Researcher: The target is a PaaI family thioesterase from Bacteroidales, and the starting design is a 92-residue minibinder.

Target: MEEKEHIHYDQFAKNSGIKLVEAKNGEAIAKMEIRNMHLNGLNLVHGGALFTLADFTLGAAVNSLGGAHVTMSASIHYVKSAKEGTLIGISKQVSAGRTIATYDVEIRLEATNDLIAIVRGNSFKKS

Starting design: GAKAQVAAIKKKAEEFLEKNGFSKEDREYFKKKLDKRAAKAKDEKLAGVLKLPTRVALYEAKNAKEENENGGGEAIRAAIDEELSEFDKALQ

Predicted complex (target, then binder):
Amino acid sequence: MEEKEHIHYDQFAKNSGIKLVEAKNGEAIAKMEIRNMHLNGLNLVHGGALFTLADFTLGAAVNSLGGAHVTMSASIHYVKSAKEGTLIGISKQVSAGRTIATYDVEIRLEATNDLIAIVRGNSFKKS
Amino acid sequence: GAKAQVAAIKKKAEEFLEKNGFSKEDREYFKKKLDKRAAKAKDEKLAGVLKLPTRVALYEAKNAKEENENGGGEAIRAAIDEELSEFDKALQ
Repeated sequence: MEEKEHIHYDQFAKNSGIKLVEAKNGEAIAKMEIRNMHLNGLNLVHGGALFTLADFTLGAAVNSLGGAHVTMSASIHYVKSAKEGTLIGISKQVSAGRTIATYDVEIRLEATNDLIAIVRGNSFKKS
Repeated sequence: GAKAQVAAIKKKAEEFLEKNGFSKEDREYFKKKLDKRAAKAKDEKLAGVLKLPTRVALYEAKNAKEENENGGGEAIRAAIDEELSEFDKALQ
């Protein structure tokens, strides 16, 4: 009951405009439409906004396996800047053990399929 | 090639729609909107660009279907139009 009542209470992701497209069988897709709130001082998508989308996507993927998981560590590589359109986070499970899972998340611009960023992250299962 | 990529995208979309219980009307709507764009994806770059909007459209249509009771066709079609139109940006 507790986890179901709070399954959608990620207020940071919600206020960032992140929406879940799919989460099942240890994989997830999420999207975020670029708004002024996401832009840095150069009018490009903020690195923090990209990380937030990637982290949300990773969490959705791993939590679809059951249990509650947190990101333990992650690295992000910014490949190409973006300034408008819709960003898609796409997970790829690298490995999943009992307690630790490793994921790649690609962030792509939907209209062009351009790779904007890639994240490698590790999750830790909280009981 | 481009034709093979587009054919694969169409086949996967049809299979997804049937597996997820979309009505015949909604499946035909998706097919019509996808076919229009597929006809414009004449090289490998455009065929590659079509893949992601199609995948997102399928899942958003499924979400709209699940969030609406019987008679949710309007929401389903809106989701299809919104997501597939992302491909149109590659034609500009």

How does the binder sit?

Modeller: Every structure and outcome here comes from prediction, not measurement. The binder lays helices 3 and 4 against the target's strands and an adjoining loop. Along helix 3, V49 meets target T112, L52 meets target I88, R55 meets target I29 and V56 meets target E110, while Y59 covers target V21, E22 and I29. Binder E60 touches target V21 and forms a salt bridge with target K31, and binder N63 hydrogen-bonds to the target backbone at V21. On helix 4, E83 also pairs with target K31, E83 and E86 both lie near the like-charged target E110, and K89 rests on target A111.

Researcher: Where does the mutant with E to D at binder position 86 stand relative to the start?

Modeller: Far behind in predicted binding. Binder E86 leans on target E110, but with aspartate the binder cannot be placed reliably. The shorter side chain may give up that packing while keeping the repelling charge.

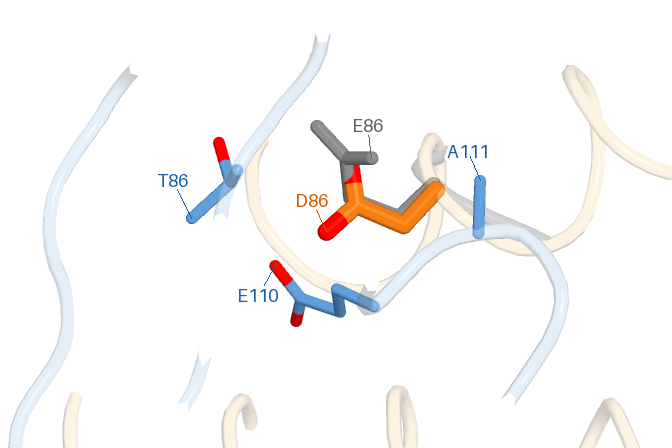
E to D at position 86, overlaid on the earlier pose, with the old side chain gray, the new one orange and target T86, E110 and A111 blue. In every panel, a dashed line is a polar contact in that particular model; the text counts only contacts that most of the models share.

Researcher: Does R to E at position 55 strengthen binding?

Modeller: No, predicted binding gets much weaker. Binder R55 lies against target I29, and reversing its charge leaves the docking uncertain. Glutamate may lack the reach to cover that isoleucine.

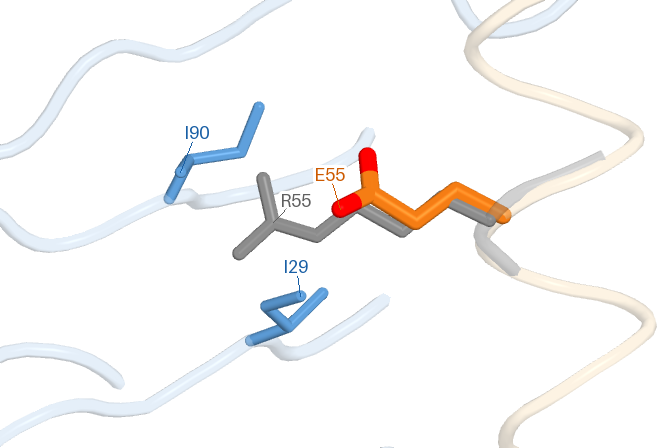
R to E at position 55, with target I29 and I90.

Researcher: Gain, loss or no change from V to A at position 49?

Modeller: A predicted gain, so this mutant becomes the current lead. Valine and alanine both contact target T112. A smaller side chain may let helix 3 settle more comfortably against the loop, though the contact alone doesn't explain the gain.

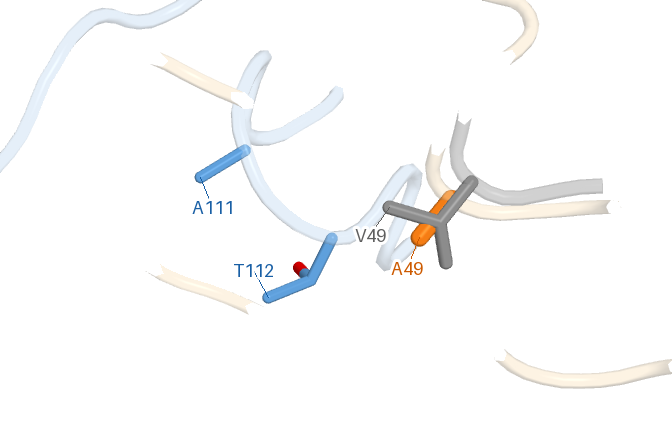
V to A at position 49, with target A111 and T112.

Researcher: With K to G at position 89, would you call the binder stronger or weaker?

Modeller: Weaker than the current lead, by prediction. Binder K89 touches target A111, whereas glycine keeps no lasting contact. Binder L52 picks up target N113, apparently too little compensation. Glycine may also loosen helix 4.

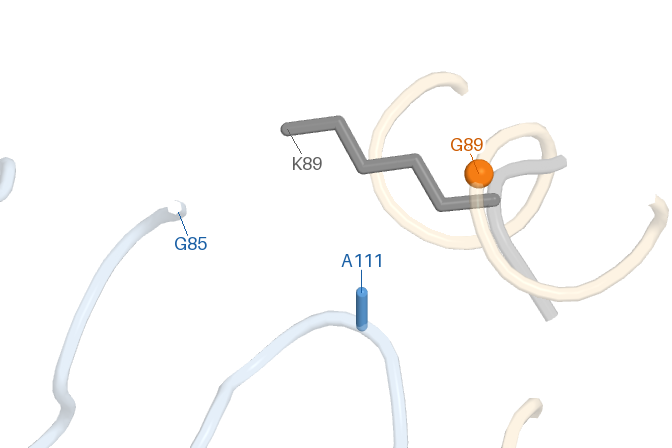
K to G at position 89, with target G85 and A111.

Researcher: Where does E to N at position 83 stand against the current lead?

Modeller: About level in the predictions, so E83 stays. Asparagine only grazes target K31 and E110, giving up both a salt bridge and a repulsion, which may cancel out. Elsewhere, binder L52 reaches target N113, and binder K62 pairs with target E22.

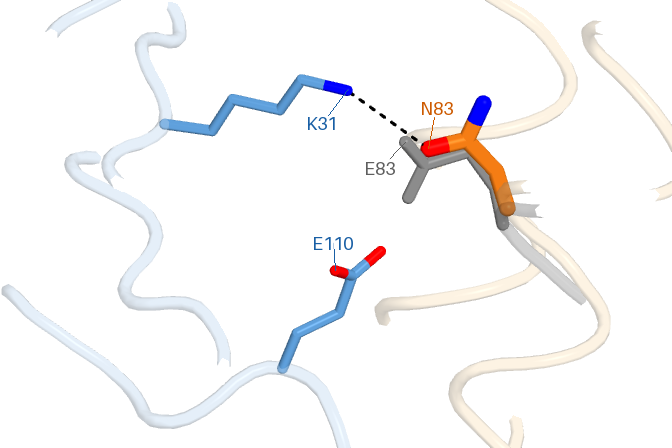
E to N at position 83, with target K31 and E110.

Researcher: Does E to M at position 60 strengthen binding?

Modeller: No, modelled binding stays about the same, and the edit is not kept. Methionine retains the contact with target V21 but loses the salt bridge to target K31. Its long, flexible, nonpolar side chain may pack well enough to compensate.

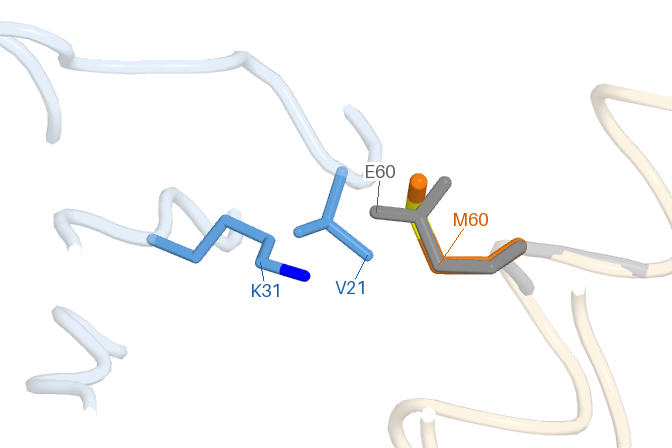
E to M at position 60, with target V21 and K31.

Researcher: Gain, loss or no change from K to F at position 89?

Modeller: A large predicted loss. Lysine rests against target A111, but phenylalanine yields no dependable binding arrangement. A rigid ring may fit poorly where a flexible chain can follow the loop.

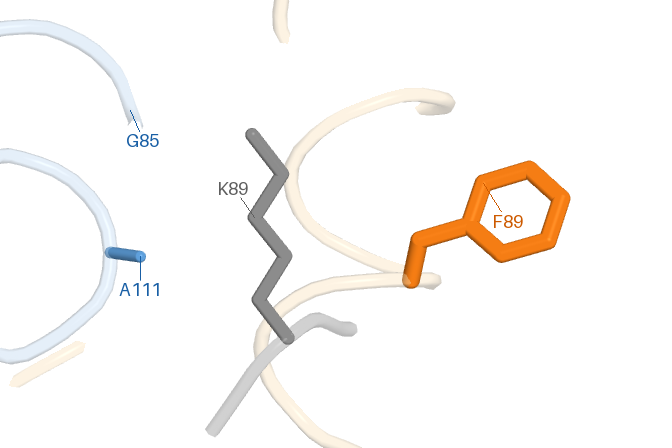
K to F at position 89, with target G85 and A111.

Researcher: Would N to D at position 63 make a stronger or weaker binder?

Modeller: Much weaker, as computed, with no trustworthy placement. Binder N63 hydrogen-bonds to the backbone of target V21. Aspartate has nearly the same shape but is charged and lacks the amide's hydrogen-bond donor, which suggests that the amide matters.

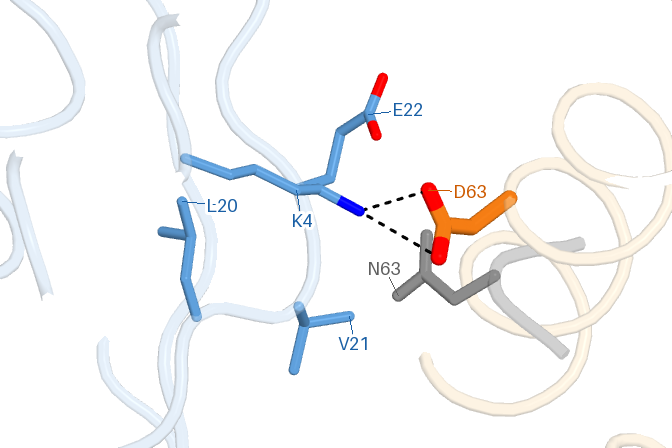
N to D at position 63, with target K4, L20, V21 and E22.

Researcher: How does L to H at position 52 compare with the current lead?

Modeller: It is predicted to fall far behind. In the current lead, L52 nestles among target I88, I90, R108 and E110, while the mutant has no convincing docking. A flat, polar ring probably suits those isoleucines and the carbon stems of their neighbours poorly.

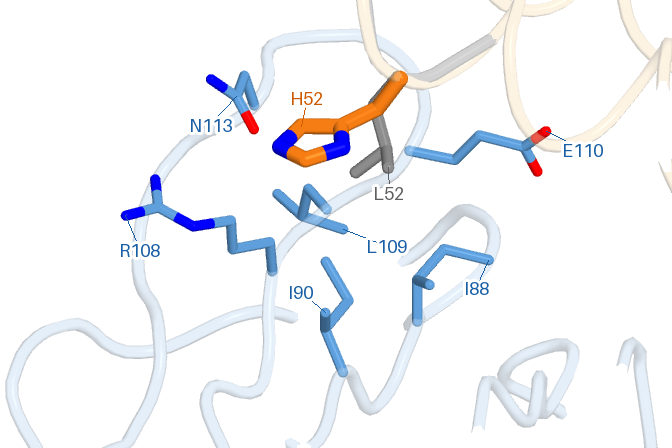
L to H at position 52, overlaid on the earlier pose, with target I88, I90, R108 and E110.

Researcher: Does E to L at position 83 strengthen binding?

Modeller: No, expected binding gets much weaker. Binder E83 pairs with target K31 near target E110, and leucine leaves the binder's position uncertain. Asparagine loses the same salt bridge harmlessly, so the likelier problem is a greasy side chain between two charges.

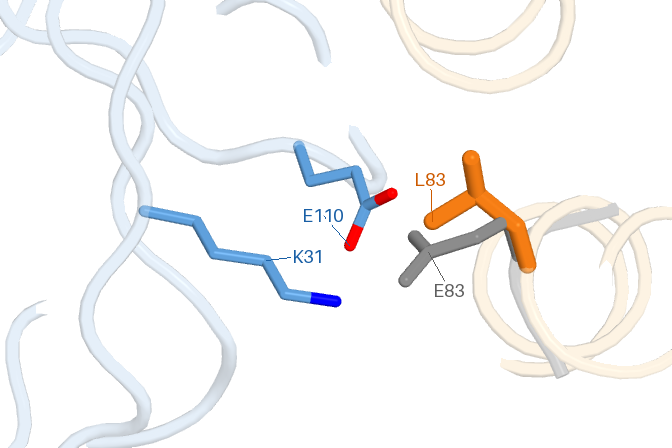
E to L at position 83, with target K31 and E110.

Researcher: Gain, loss or no change from R to E at position 55, now alongside binder A49?

Modeller: A predicted loss. This time the binder docks, but glutamate drops arginine's contact with target I29 and finds no steady replacement. That fits the idea of insufficient reach, although charge could also contribute.

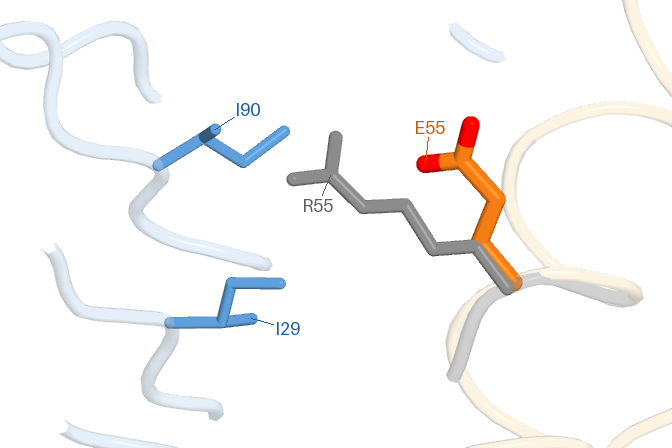
R to E at position 55 in the A49 binder, with target I29 and I90.

Researcher: Would E to Q at position 86 give a stronger or weaker binder?

Modeller: Stronger, by prediction, and Q86 joins A49 in the current lead. Glutamine still lies against target E110, without setting two negative charges together. Taken with the aspartate mutant, this suggests keeping the length and removing the charge.

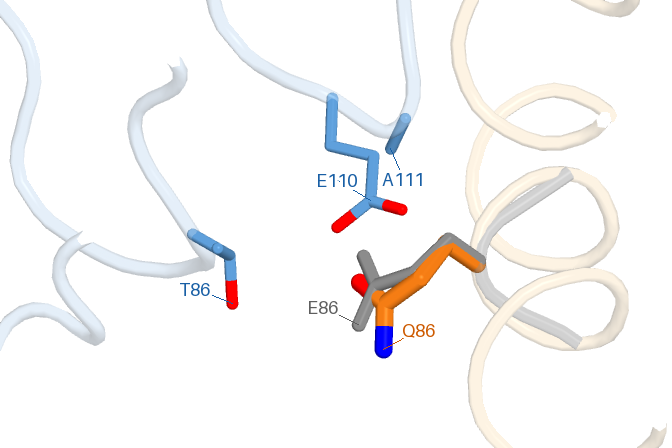
E to Q at position 86, with target T86, E110 and A111.

Researcher: Where does N to L at position 63 stand?

Modeller: Far behind the current lead in modelled binding, with no reliable fit to the target. Leucine's side chain cannot make asparagine's hydrogen bond to the backbone of target V21. As with aspartate, similar size seems no substitute for the amide.

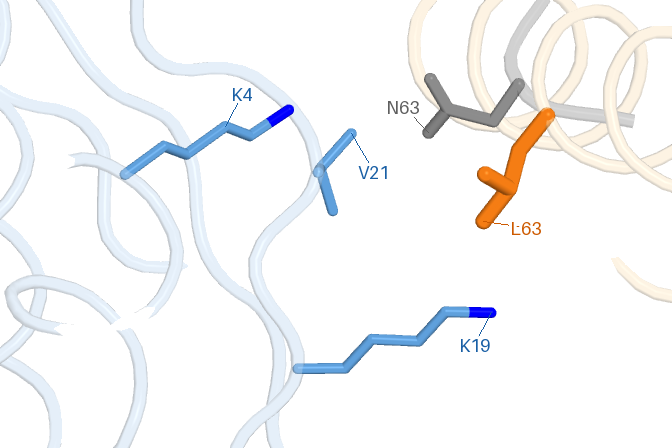
N to L at position 63, with target K4, K19 and V21.

Researcher: Does Y to L at position 59 strengthen binding?

Modeller: Yes, predicted binding gets much stronger, and L59 is carried into the current lead. Tyrosine spans target V21, E22 and I29, whereas leucine touches only V21. Binder L52 trades target I90 for N113, binder E60 gains steady contact with target V21, and binder R55 eases off target I29. Binder K62 also approaches the like-charged target K24. Removing the bulky ring may let helix 3 reseat, but these contacts don't clearly explain so large a gain.

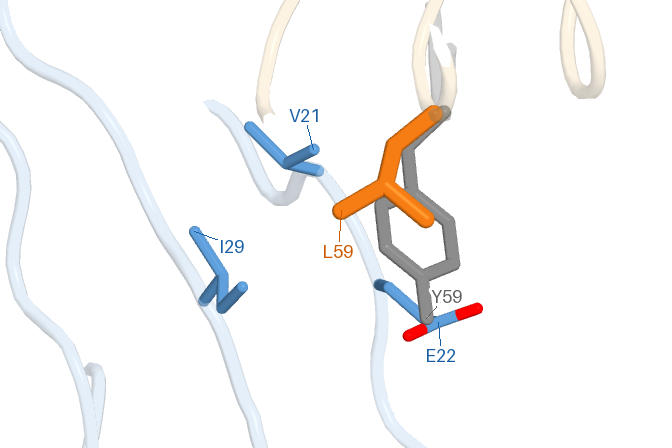
Y to L at position 59, with target V21, E22 and I29.

Researcher: Gain, loss or no change from E to D at position 60?

Modeller: A computed loss. Aspartate preserves the salt bridge to target K31 but no longer touches target V21. Glutamate's extra methylene group seems to supply packing that charge alone cannot replace.

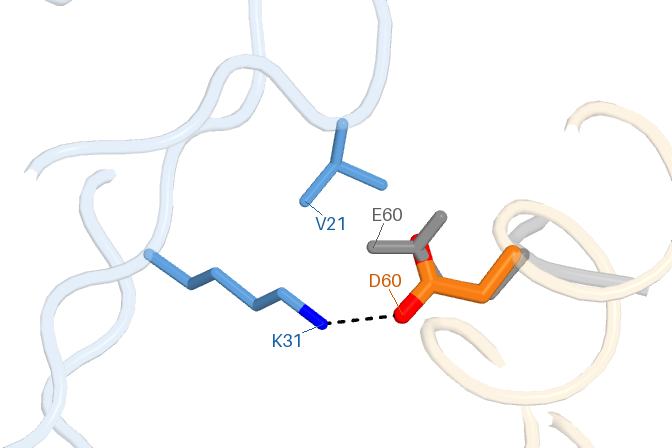
E to D at position 60, with target V21 and K31.

Researcher: With E to L at position 60, is the binder stronger or weaker?

Modeller: Much weaker, as modelled. Leucine keeps the contact with target V21 but loses the bridge to target K31, which pairs with binder E82 instead. Binder L52 also loses target N113. Methionine is tolerated without that bridge in an earlier lead, so leucine's branched shape, or the intervening edits, may account for the difference.

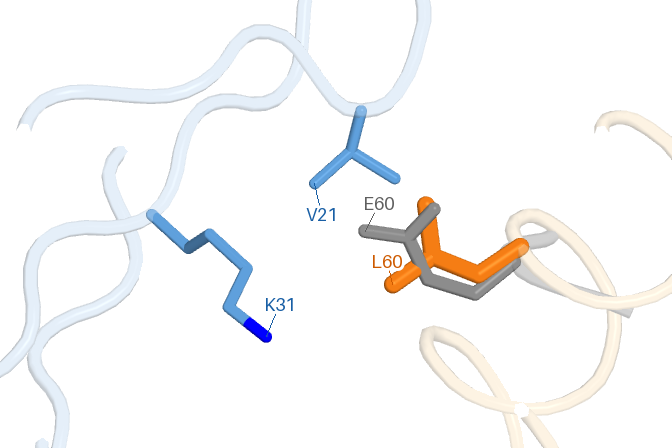
E to L at position 60, with target V21 and K31.

Researcher: Where does R to K at position 55 stand relative to the current lead?

Modeller: About level in predicted binding, so R55 stays. Arginine now only brushes target I29 and I90, and lysine brushes I29. Either long, positive side chain seems adequate for such light contact.

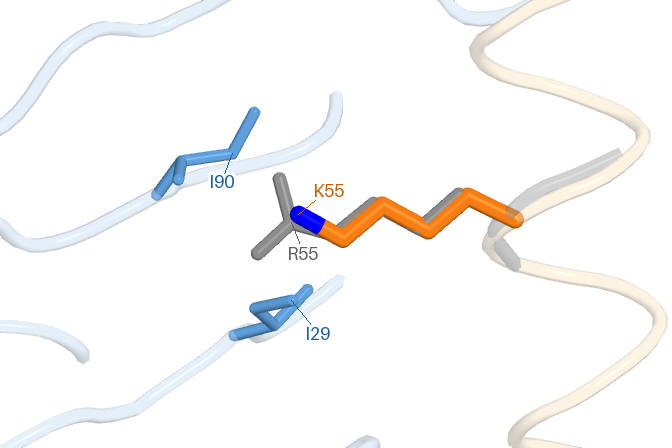
R to K at position 55, with target I29 and I90.

Researcher: Does A to G at position 49 strengthen binding?

Modeller: No, it is predicted to weaken sharply. Alanine's methyl group touches target T112, and without it the docking becomes unreliable. Smaller evidently helps only up to a point, perhaps because glycine sacrifices both the contact and helix stability.

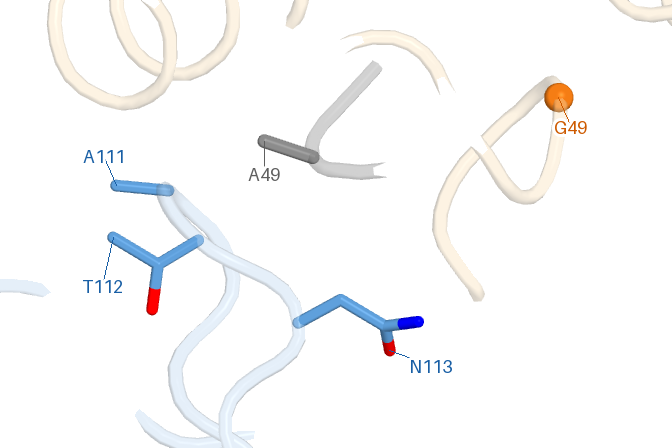
A to G at position 49, overlaid on the earlier pose, with target A111, T112 and N113.

Researcher: Gain, loss or no change from Q to L at position 86?

Modeller: A predicted loss, so Q86 stays. Leucine keeps the contact with target E110 and adds target A111, while binder L52 shifts from target I88 to I90. A polar amide probably suits the acidic neighbour better, and the shift at L52 may also cost something.

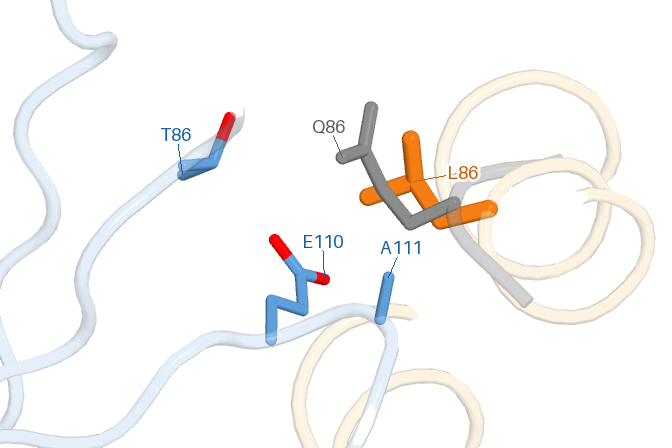
Q to L at position 86, with target T86, E110 and A111.

Researcher: Which design comes out best overall?

Modeller: The one combining V to A at position 49, Y to L at position 59 and E to Q at position 86. It is predicted to bind far better than the start, with a confidently modelled interface.

Final design: GAKAQVAAIKKKAEEFLEKNGFSKEDREYFKKKLDKRAAKAKDEKLAGALKLPTRVALLEAKNAKEENENGGGEAIRAAIDEELSQFDKALQ

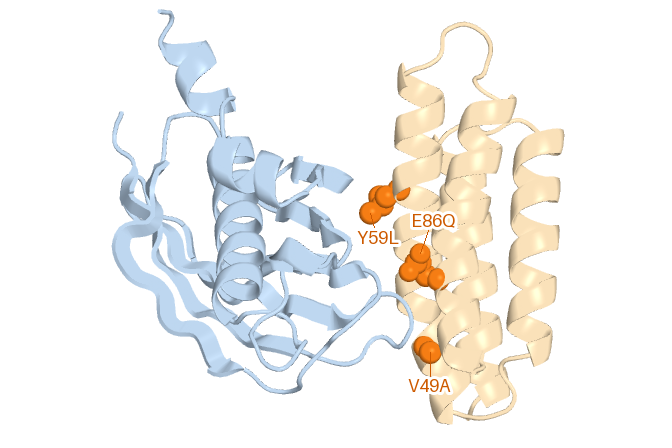
The final complex, with the target pale blue, the binder pale orange and the side chains that differ from the start as orange spheres.

Researcher: What does this target want from a binder?

Modeller: The predictions favor compact nonpolar side chains along helix 3: alanine at 49 against target T112, leucine at 52 against target I88 and its neighbours, and leucine at 59 against target V21. Binder P53 and V56 also contact the target, though no edit tests them.

Around these, the predictions favor well-matched polar groups. Asparagine at 63 bonds to the target backbone, glutamate at 60 reaches both target V21 and K31, and neutral glutamine at 86 lies beside target E110. Binder position 83 accepts glutamate or asparagine, 55 accepts arginine or lysine, and 89 does best with lysine among the residues tried.

They argue against glycine at 49 or 89, histidine at 52, phenylalanine at 89, aspartate at 60, and acids at 55, 63 or 86. They also disfavor leucine at 60, 63, 83 and 86, where the binder faces the target's charged side chains or its backbone.